# Side-chain choices in a minibinder for a DksA/TraR zinc finger protein

A surface that mixes acidic, basic and nonpolar side chains poses a problem for a binder, which must cover the nonpolar groups without leaving nearby charges short of water or a partner. The site considered here, on the zinc finger DksA/TraR C4-type domain-containing protein from Candidatus Woykebacteria, was such a surface. The binder was a helical miniprotein of 63 residues.

Target sequence: MEITKLEKELLSEKENLENQLSAYKREDPYASFDREPSAAVEDSVTETEGHDRIMATRLELKQRLLEVSAALNKIESGKFGFCEKCGQKIRTERLEVLPTARFCLECKGNLRH

Starting binder: NPPSKRADRQYAALLRRLIRILIRKLIGKPPPEFMAEVEALMPSMNDDIADEIIQMIIDHVAE

In silico complex, binder last:
Amino acid sequence: MEITKLEKELLSEKENLENQLSAYKREDPYASFDREPSAAVEDSVTETEGHDRIMATRLELKQRLLEVSAALNKIESGKFGFCEKCGQKIRTERLEVLPTARFCLECKGNLRH
Amino acid sequence: NPPSKRADRQYAALLRRLIRILIRKLIGKPPPEFMAEVEALMPSMNDDIADEIIQMIIDHVAE
Repeated sequence: MEITKLEKELLSEKENLENQLSAYKREDPYASFDREPSAAVEDSVTETEGHDRIMATRLELKQRLLEVSAALNKIESGKFGFCEKCGQKIRTERLEVLPTARFCLECKGNLRH
Repeated sequence: NPPSKRADRQYAALLRRLIRILIRKLIGKPPPEFMAEVEALMPSMNDDIADEIIQMIIDHVAE
């Protein structure tokens, strides 16, 4: 598993999430001079009929941003890929699909109670 | 009434793409029976379904 590649993808996703949340909050087409405005404008303007979906999507974007940021912090601290409950390594194959996974599959299943 | 959050659809599409990449990387050309099981799960994609498919891939490689 190439952690450097995963980190680049997570940083790109983090920036994209921050830009989407910022654009929704400001509603200013010029607030994002440091990014491609047409893409951000199209995401926010062309979805006018889906305004309720955009509001629910904003909450999910915030949740995703927290997950991505936590994974990046773990990479920076050298703790990426370990279960937060039992400390065992999370399978690399799972991390390549779910780099924000916090618990191994056994601990995930033990949360019933 | 849709749980039709734009982010959910984008995230599900991302998971499907990453799973297909993982299958190609670890298995190459998977048996048609294996892919049929995976394809049956793809429409309902979320973190739990992704974990199920990842377990299927891990089990297949271990054989």

All structures were computer models, and the effects on binding were predicted from them rather than measured. Each candidate was made from, and compared with, the best design so far, called the parent. Mutations were always in the binder.

1. The first candidate combined S4T, at a loop serine that touched target R53, with L22K, at a helix 1 leucine that lay against target E93 and V97. Predicted binding was reduced, and the parent was kept. No reliable bound arrangement emerged. A charge beside the nonpolar V97 may have been costly, but the mutations were not tested separately.

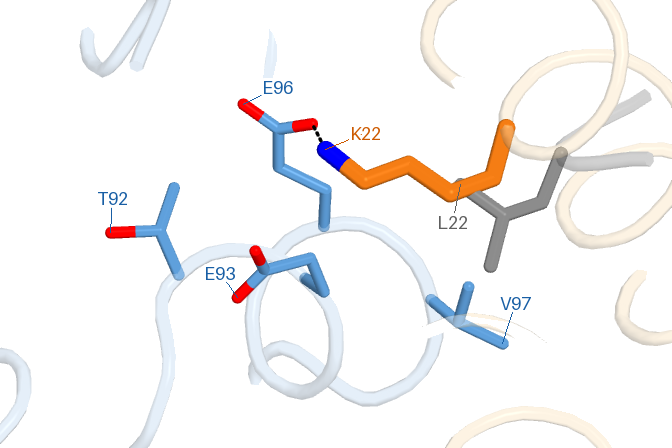
L22K is shown with target T92, E93, E96 and V97, with the old side chain in gray, the new one in orange and target residues in blue. Dashes in these pictures mark polar contacts in a single prediction; the text counts only contacts that most of the models share.

2. D48P replaced a helix 3 aspartate that formed a salt bridge with target K108. The mutation was predicted to be damaging, and the binder could not be placed with confidence. Proline lacks a charge and restricts the backbone, so either the lost ion pair or a distorted helix could have been responsible.

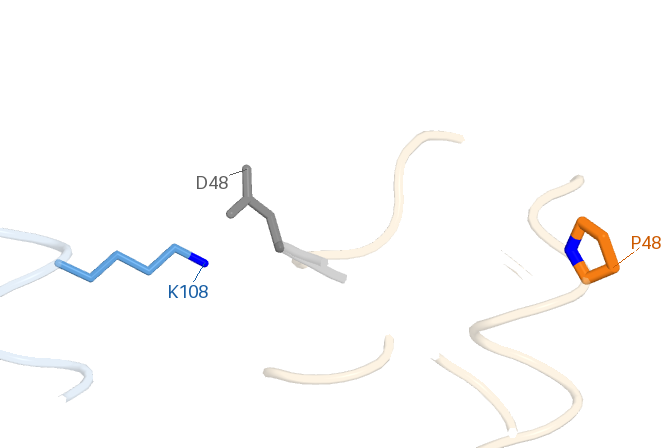
D48P is overlaid on the parent's pose beside target K108.

3. L18G and L22K changed helix 1 leucines that both rested on target V97, with L22 also touching target E93. This candidate underperformed in silico, and its contacts were uncertain. Together the mutations probably stripped nonpolar cover from V97, and glycine may also have loosened the helix.

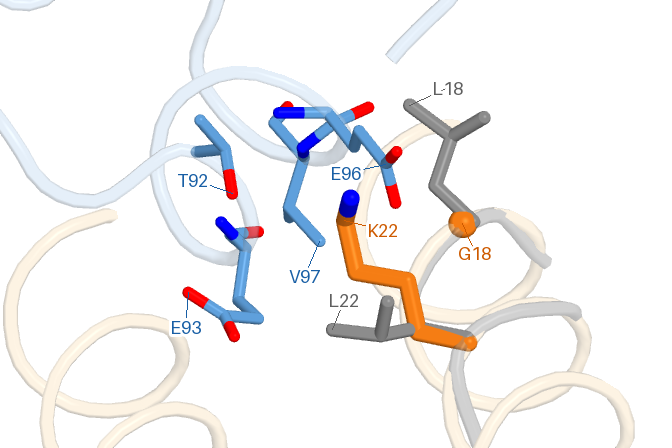
L22K and L18G are overlaid on the parent's pose near target T92, E93, E96 and V97.

4. R6N altered a helix 1 arginine with no steady partner, while I54D altered a helix 3 isoleucine lying against target R94 and V97. The pair was expected to reduce affinity and gave no dependable complex. The cost of removing water from a carboxylate beside V97 was a plausible cause, although R6N may have contributed.

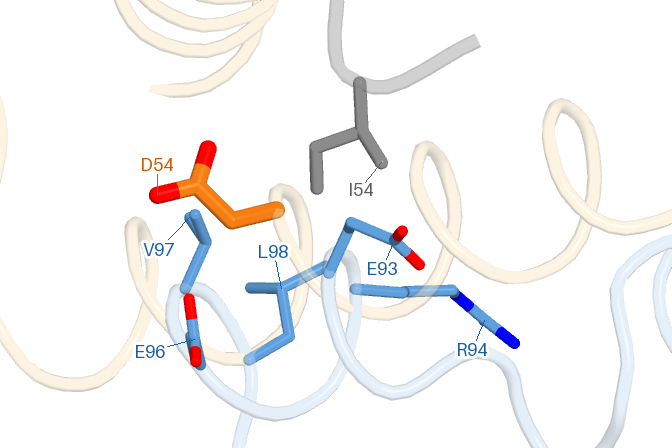
I54D is superimposed on the parent's pose among target E93, R94, E96, V97 and L98.

5. R6A shortened the same arginine, and A50Q enlarged a helix 3 alanine that grazed target L98. Predicted binding was reduced, with no clear docking position. The parent's sparse contacts at these positions did not explain the result.

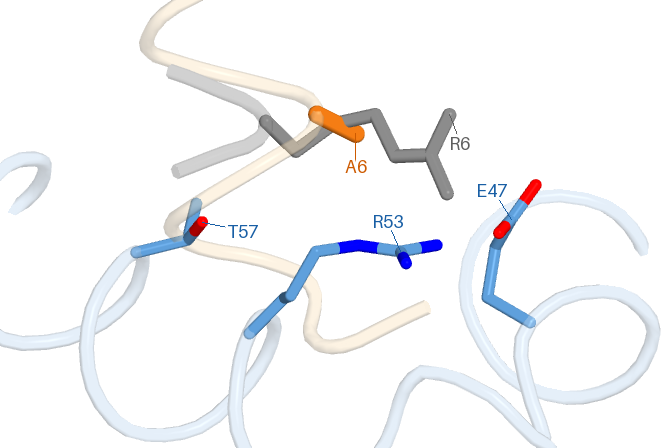
R6A is overlaid on the parent's pose near target E47, R53 and T57.

6. In helix 1, K25N replaced the lysine that paired with target E96. The candidate underperformed in silico, leaving its placement unresolved. Asparagine is shorter and neutral, so loss of the salt bridge was the likely reason.

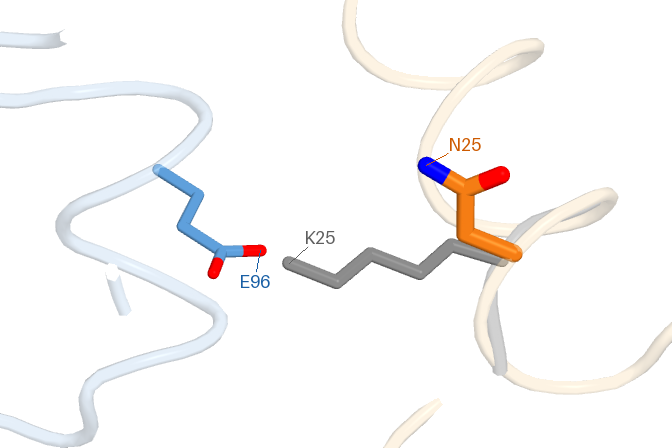
K25N is shown on the parent's pose with target E96.

7. I58K put a lysine where a helix 3 isoleucine had leaned on target R91. It was predicted to be damaging, and no trustworthy contacts could be assigned. Isoleucine can lie along the hydrocarbon stem of an arginine, whereas lysine may have been repelled by its charged tip.

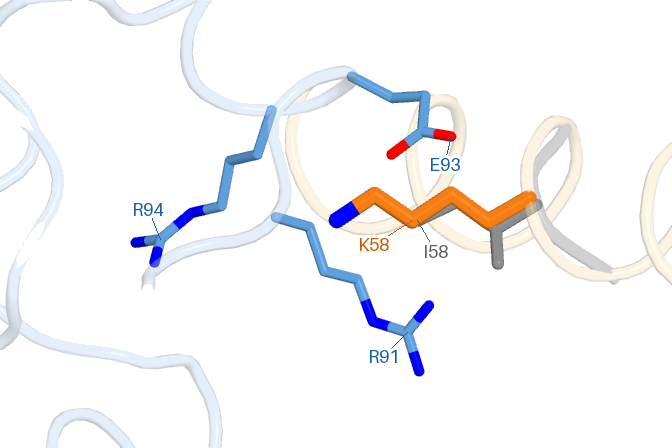
I58K is overlaid on the parent's pose beside target R91, E93 and R94.

8. L18V shortened a leucine touching target V97, and D47Y replaced a helix 3 aspartate in marginal contact with target L98 and K108. The combination was expected to reduce affinity, and the bound geometry was uncertain. Valine may have lacked the reach to cover V97, or tyrosine may have been too bulky.

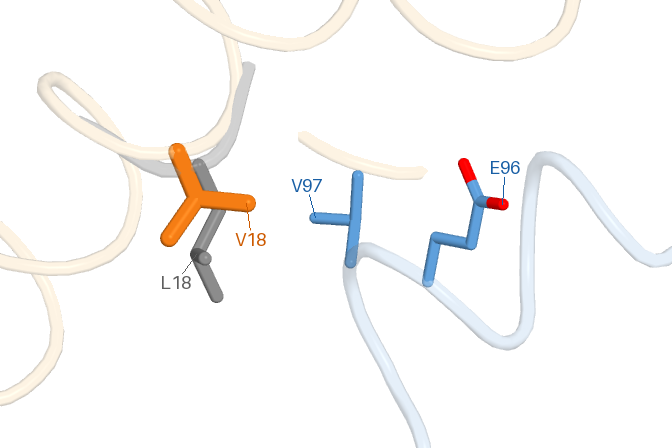
L18V is superimposed on the parent's pose near target E96 and V97.

9. K25H offered target E96 a histidine in place of its lysine partner. Predicted binding was reduced, without a well-defined complex. Histidine is mostly uncharged at neutral pH, so this result and that of K25N both suggested a need for a long, positive side chain.

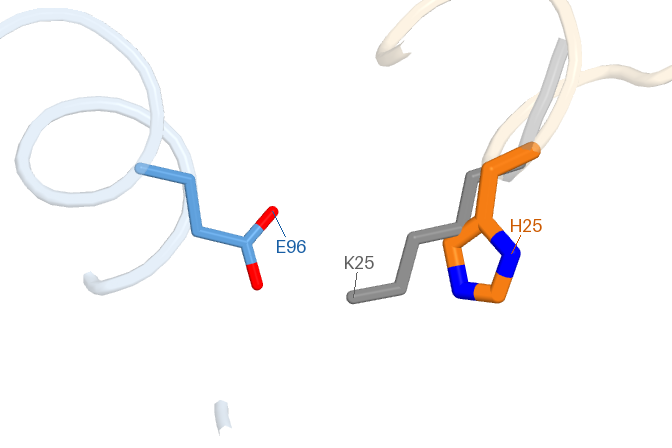
K25H is overlaid on the parent's pose next to target E96.

10. Y11F removed the hydroxyl from a helix 1 tyrosine that rested against target R64. The mutation was predicted to be damaging, and the binder found no convincing position. A polar group on the ring may have mattered, although the parent showed no hydrogen bond to account for this.

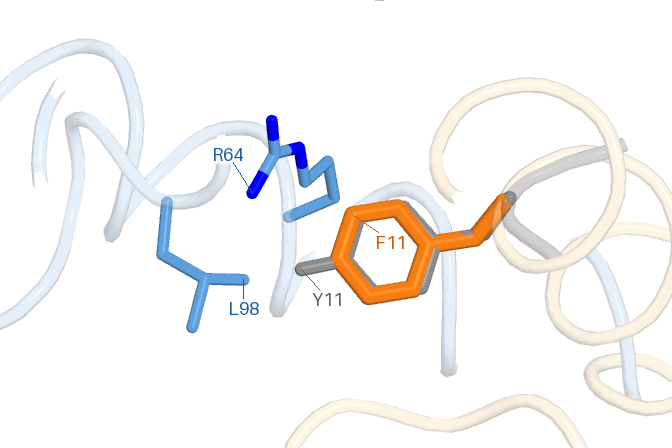
Y11F is shown on the parent's pose with target R64 and L98.

11. K5I changed a loop lysine that brushed target R53, and L26G removed a helix 1 side chain that contacted target E93. The candidate underperformed in silico, so the starting design remained the parent. Its contacts could not be established. Glycine may have cost both packing and helix stability, but its effect was not isolated.

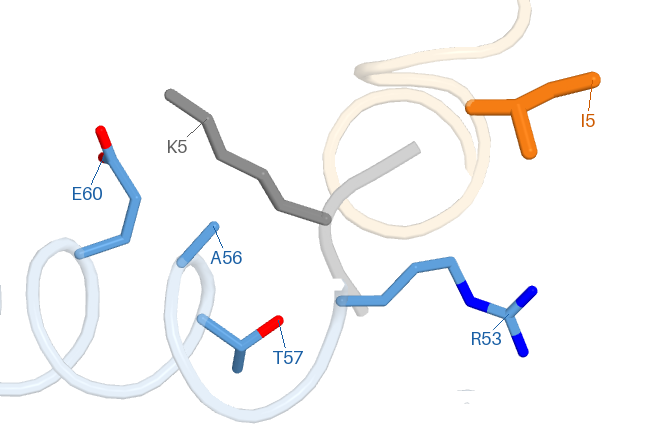
K5I is overlaid on the parent's pose near target R53, A56, T57 and E60.

12. Q55V replaced a helix 3 glutamine that scarcely reached target L105. Predicted binding was improved, and this candidate became the parent. The valine settled against L105, probably because a compact hydrocarbon suited the leucine better than a flexible, polar amide did.

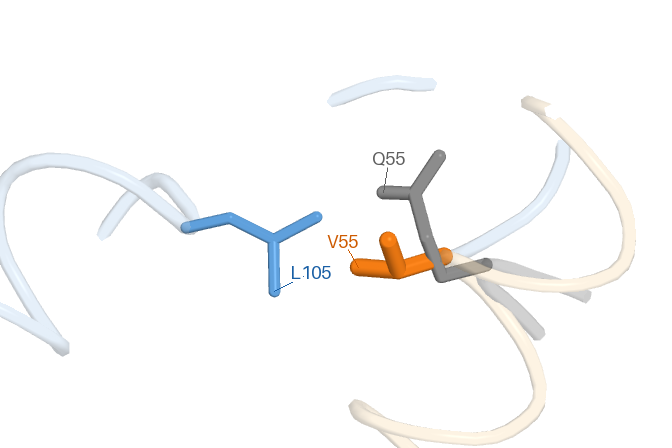
Q55V is shown beside target L105.

13. I58Y substituted an aromatic ring for the isoleucine next to target R91. Predicted binding was greatly reduced, and no reliable complex was obtained. The ring may have been too large for the space. Taken with I58K, this suggested a preference for a nonpolar side chain of moderate size.

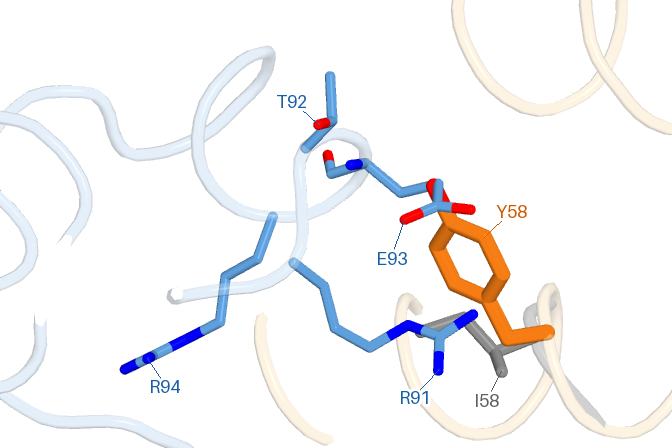
I58Y is superimposed on the parent's pose with target R91, T92, E93 and R94.

14. L18R exchanged a helix 1 leucine on target V97 for arginine. The mutation was predicted to be strongly advantageous and was carried forward. R18 lay against target V97 and P99, hydrogen-bonded to the V97 backbone and formed salt bridges with target E9 and E13. Its stem apparently did the work of leucine while its tip reached polar partners. Elsewhere, binder Q10 gained a hydrogen bond to target Q20, binder R17 paired with target E9, and binder D47 met target L98.

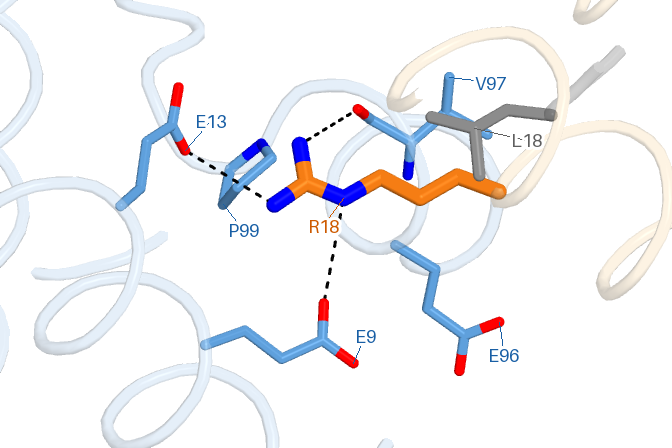
L18R is shown with target E9, E13, E96, V97 and P99.

15. K5T in the loop and I21R in helix 1 changed residues that had no persistent target contact in the parent. The pair was expected to enhance affinity, and both were retained. T5 touched target A56, and R21 formed a salt bridge with target E9, which lost its links to binder R17 and R18. Binder A7 gained contact with target L61, as did binder I54 with target E93, while binder S4 left target T57. R21 may have been a better-placed partner for E9, but neither mutation could be credited alone.

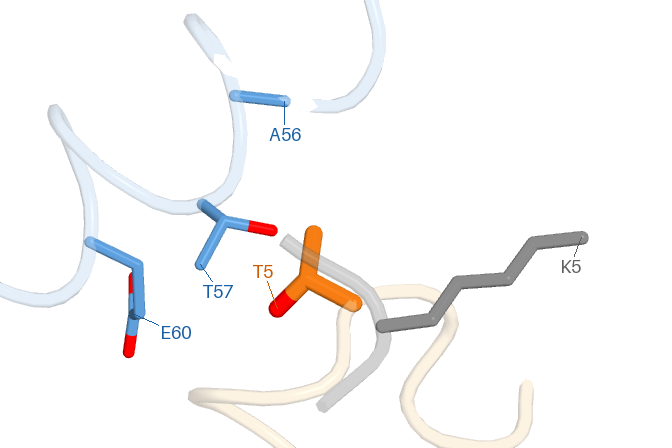
K5T is shown near target A56, T57 and E60, with the earlier binder overlaid on the new pose.

16. D47I placed isoleucine where the helix 3 aspartate now lay against target L98. It was predicted to be tolerated, with no clear gain, and the parent stayed. I47 touched the same leucine, which suggested that this contact did not depend on charge.

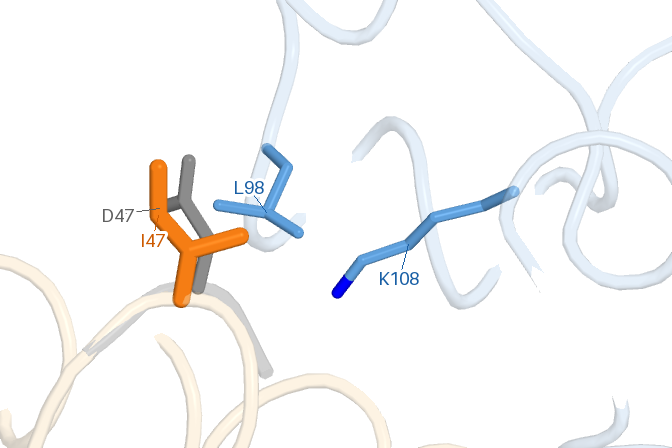
D47I is shown with target L98 and K108.

17. D48Y and D51E altered helix 3, where D48 formed salt bridges with target K108 and R112. Binder D51 paired with target R94 and K108 and also lay against target R94 and L105. The candidate underperformed in silico and was set aside. Y48 made no steady contact, whereas E51 kept its salt bridges and shifted its packing to target L98. Binder R18 regained target E9, but binder T5 lost target A56, and binder R21 approached the like-charged target K5. Loss of the D48 ion pairs was a likely cause, consistent with D48P, though not isolated here.

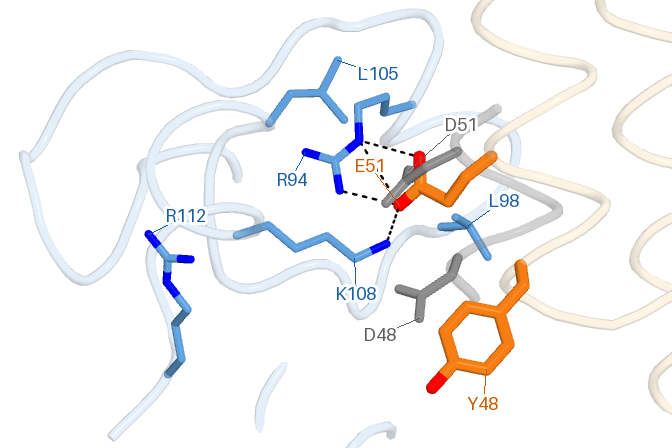
D51E and D48Y are shown among target R94, L98, L105, K108 and R112.

18. T5S trimmed the loop threonine touching target A56, and Y11H replaced the tyrosine against target R64. Predicted binding was essentially unchanged, and the parent was kept. S5 hydrogen-bonded to target E60, while H11 stayed against R64 and added a hydrogen bond to it. Binder L15 met target L98 and binder R18 regained target E9, but binder R21 neared the positive target K5. Gains and losses may have balanced. Histidine's acceptance, unlike that of phenylalanine, fitted a preference for a polar ring, although the backgrounds differed.

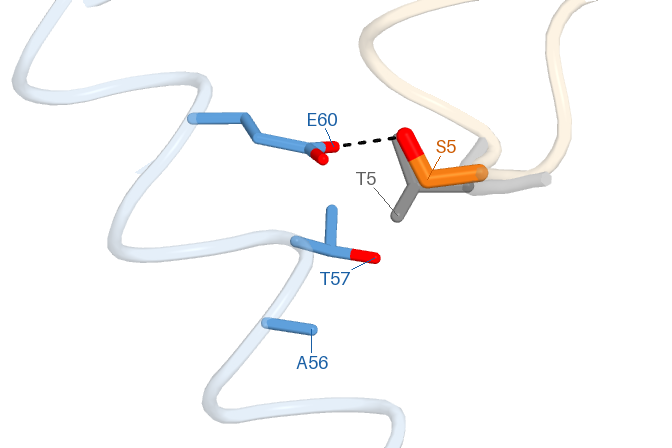
T5S is shown beside target A56, T57 and E60.

The best design overall was candidate 15, which carried K5T, L18R, I21R and Q55V and far outperformed the starting binder in silico. Its interface was modelled with confidence, although the contact between binder V55 and target L105 was no longer evident.

Final binder: NPPSTRADRQYAALLRRRIRRLIRKLIGKPPPEFMAEVEALMPSMNDDIADEIIVMIIDHVAE

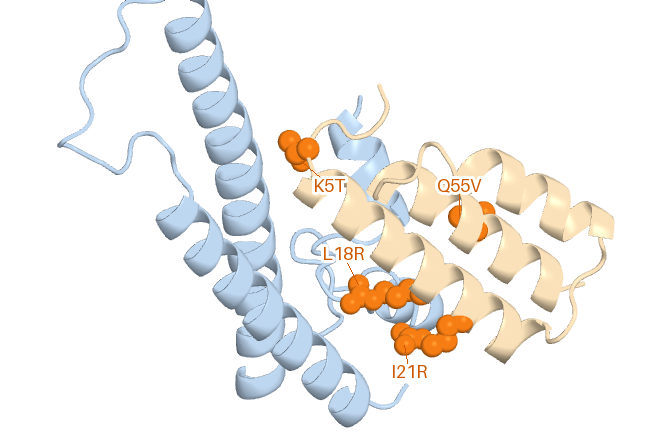
The whole final complex is shown with the target in pale blue, the binder in pale orange and the side chains that differ from the start as orange spheres.

For this target, the predictions favored nonpolar cover over target V97, supplied by binder I19, L22 and I54, surrounded by complementary charges. On helix 1 they favored long, basic side chains at positions 18, 21 and 25, facing target E13, E9 and E96, respectively. Arginine at 18 had the strongest support, combining packing, a salt bridge and a backbone hydrogen bond. On helix 3 they favored keeping the aspartates at 48 and 51 opposite target R94, K108 and R112, with modest aliphatic residues at 55 and 58. A polar ring at binder position 11 appeared to suit target R64, and binder R6 and Q10 extended the interface through hydrogen bonds to target Y24 and Q20. Binder position 47 accepted aspartate or isoleucine, and position 5 threonine or serine.

The predictions disfavored neutral replacements at binder position 25, proline at 48, phenylalanine at 11, and lysine or tyrosine at 58. Less certainly, because the evidence came from paired mutations, they also argued against charges at 22 or 54, shorter side chains at 18 or 26, and tyrosine at 48.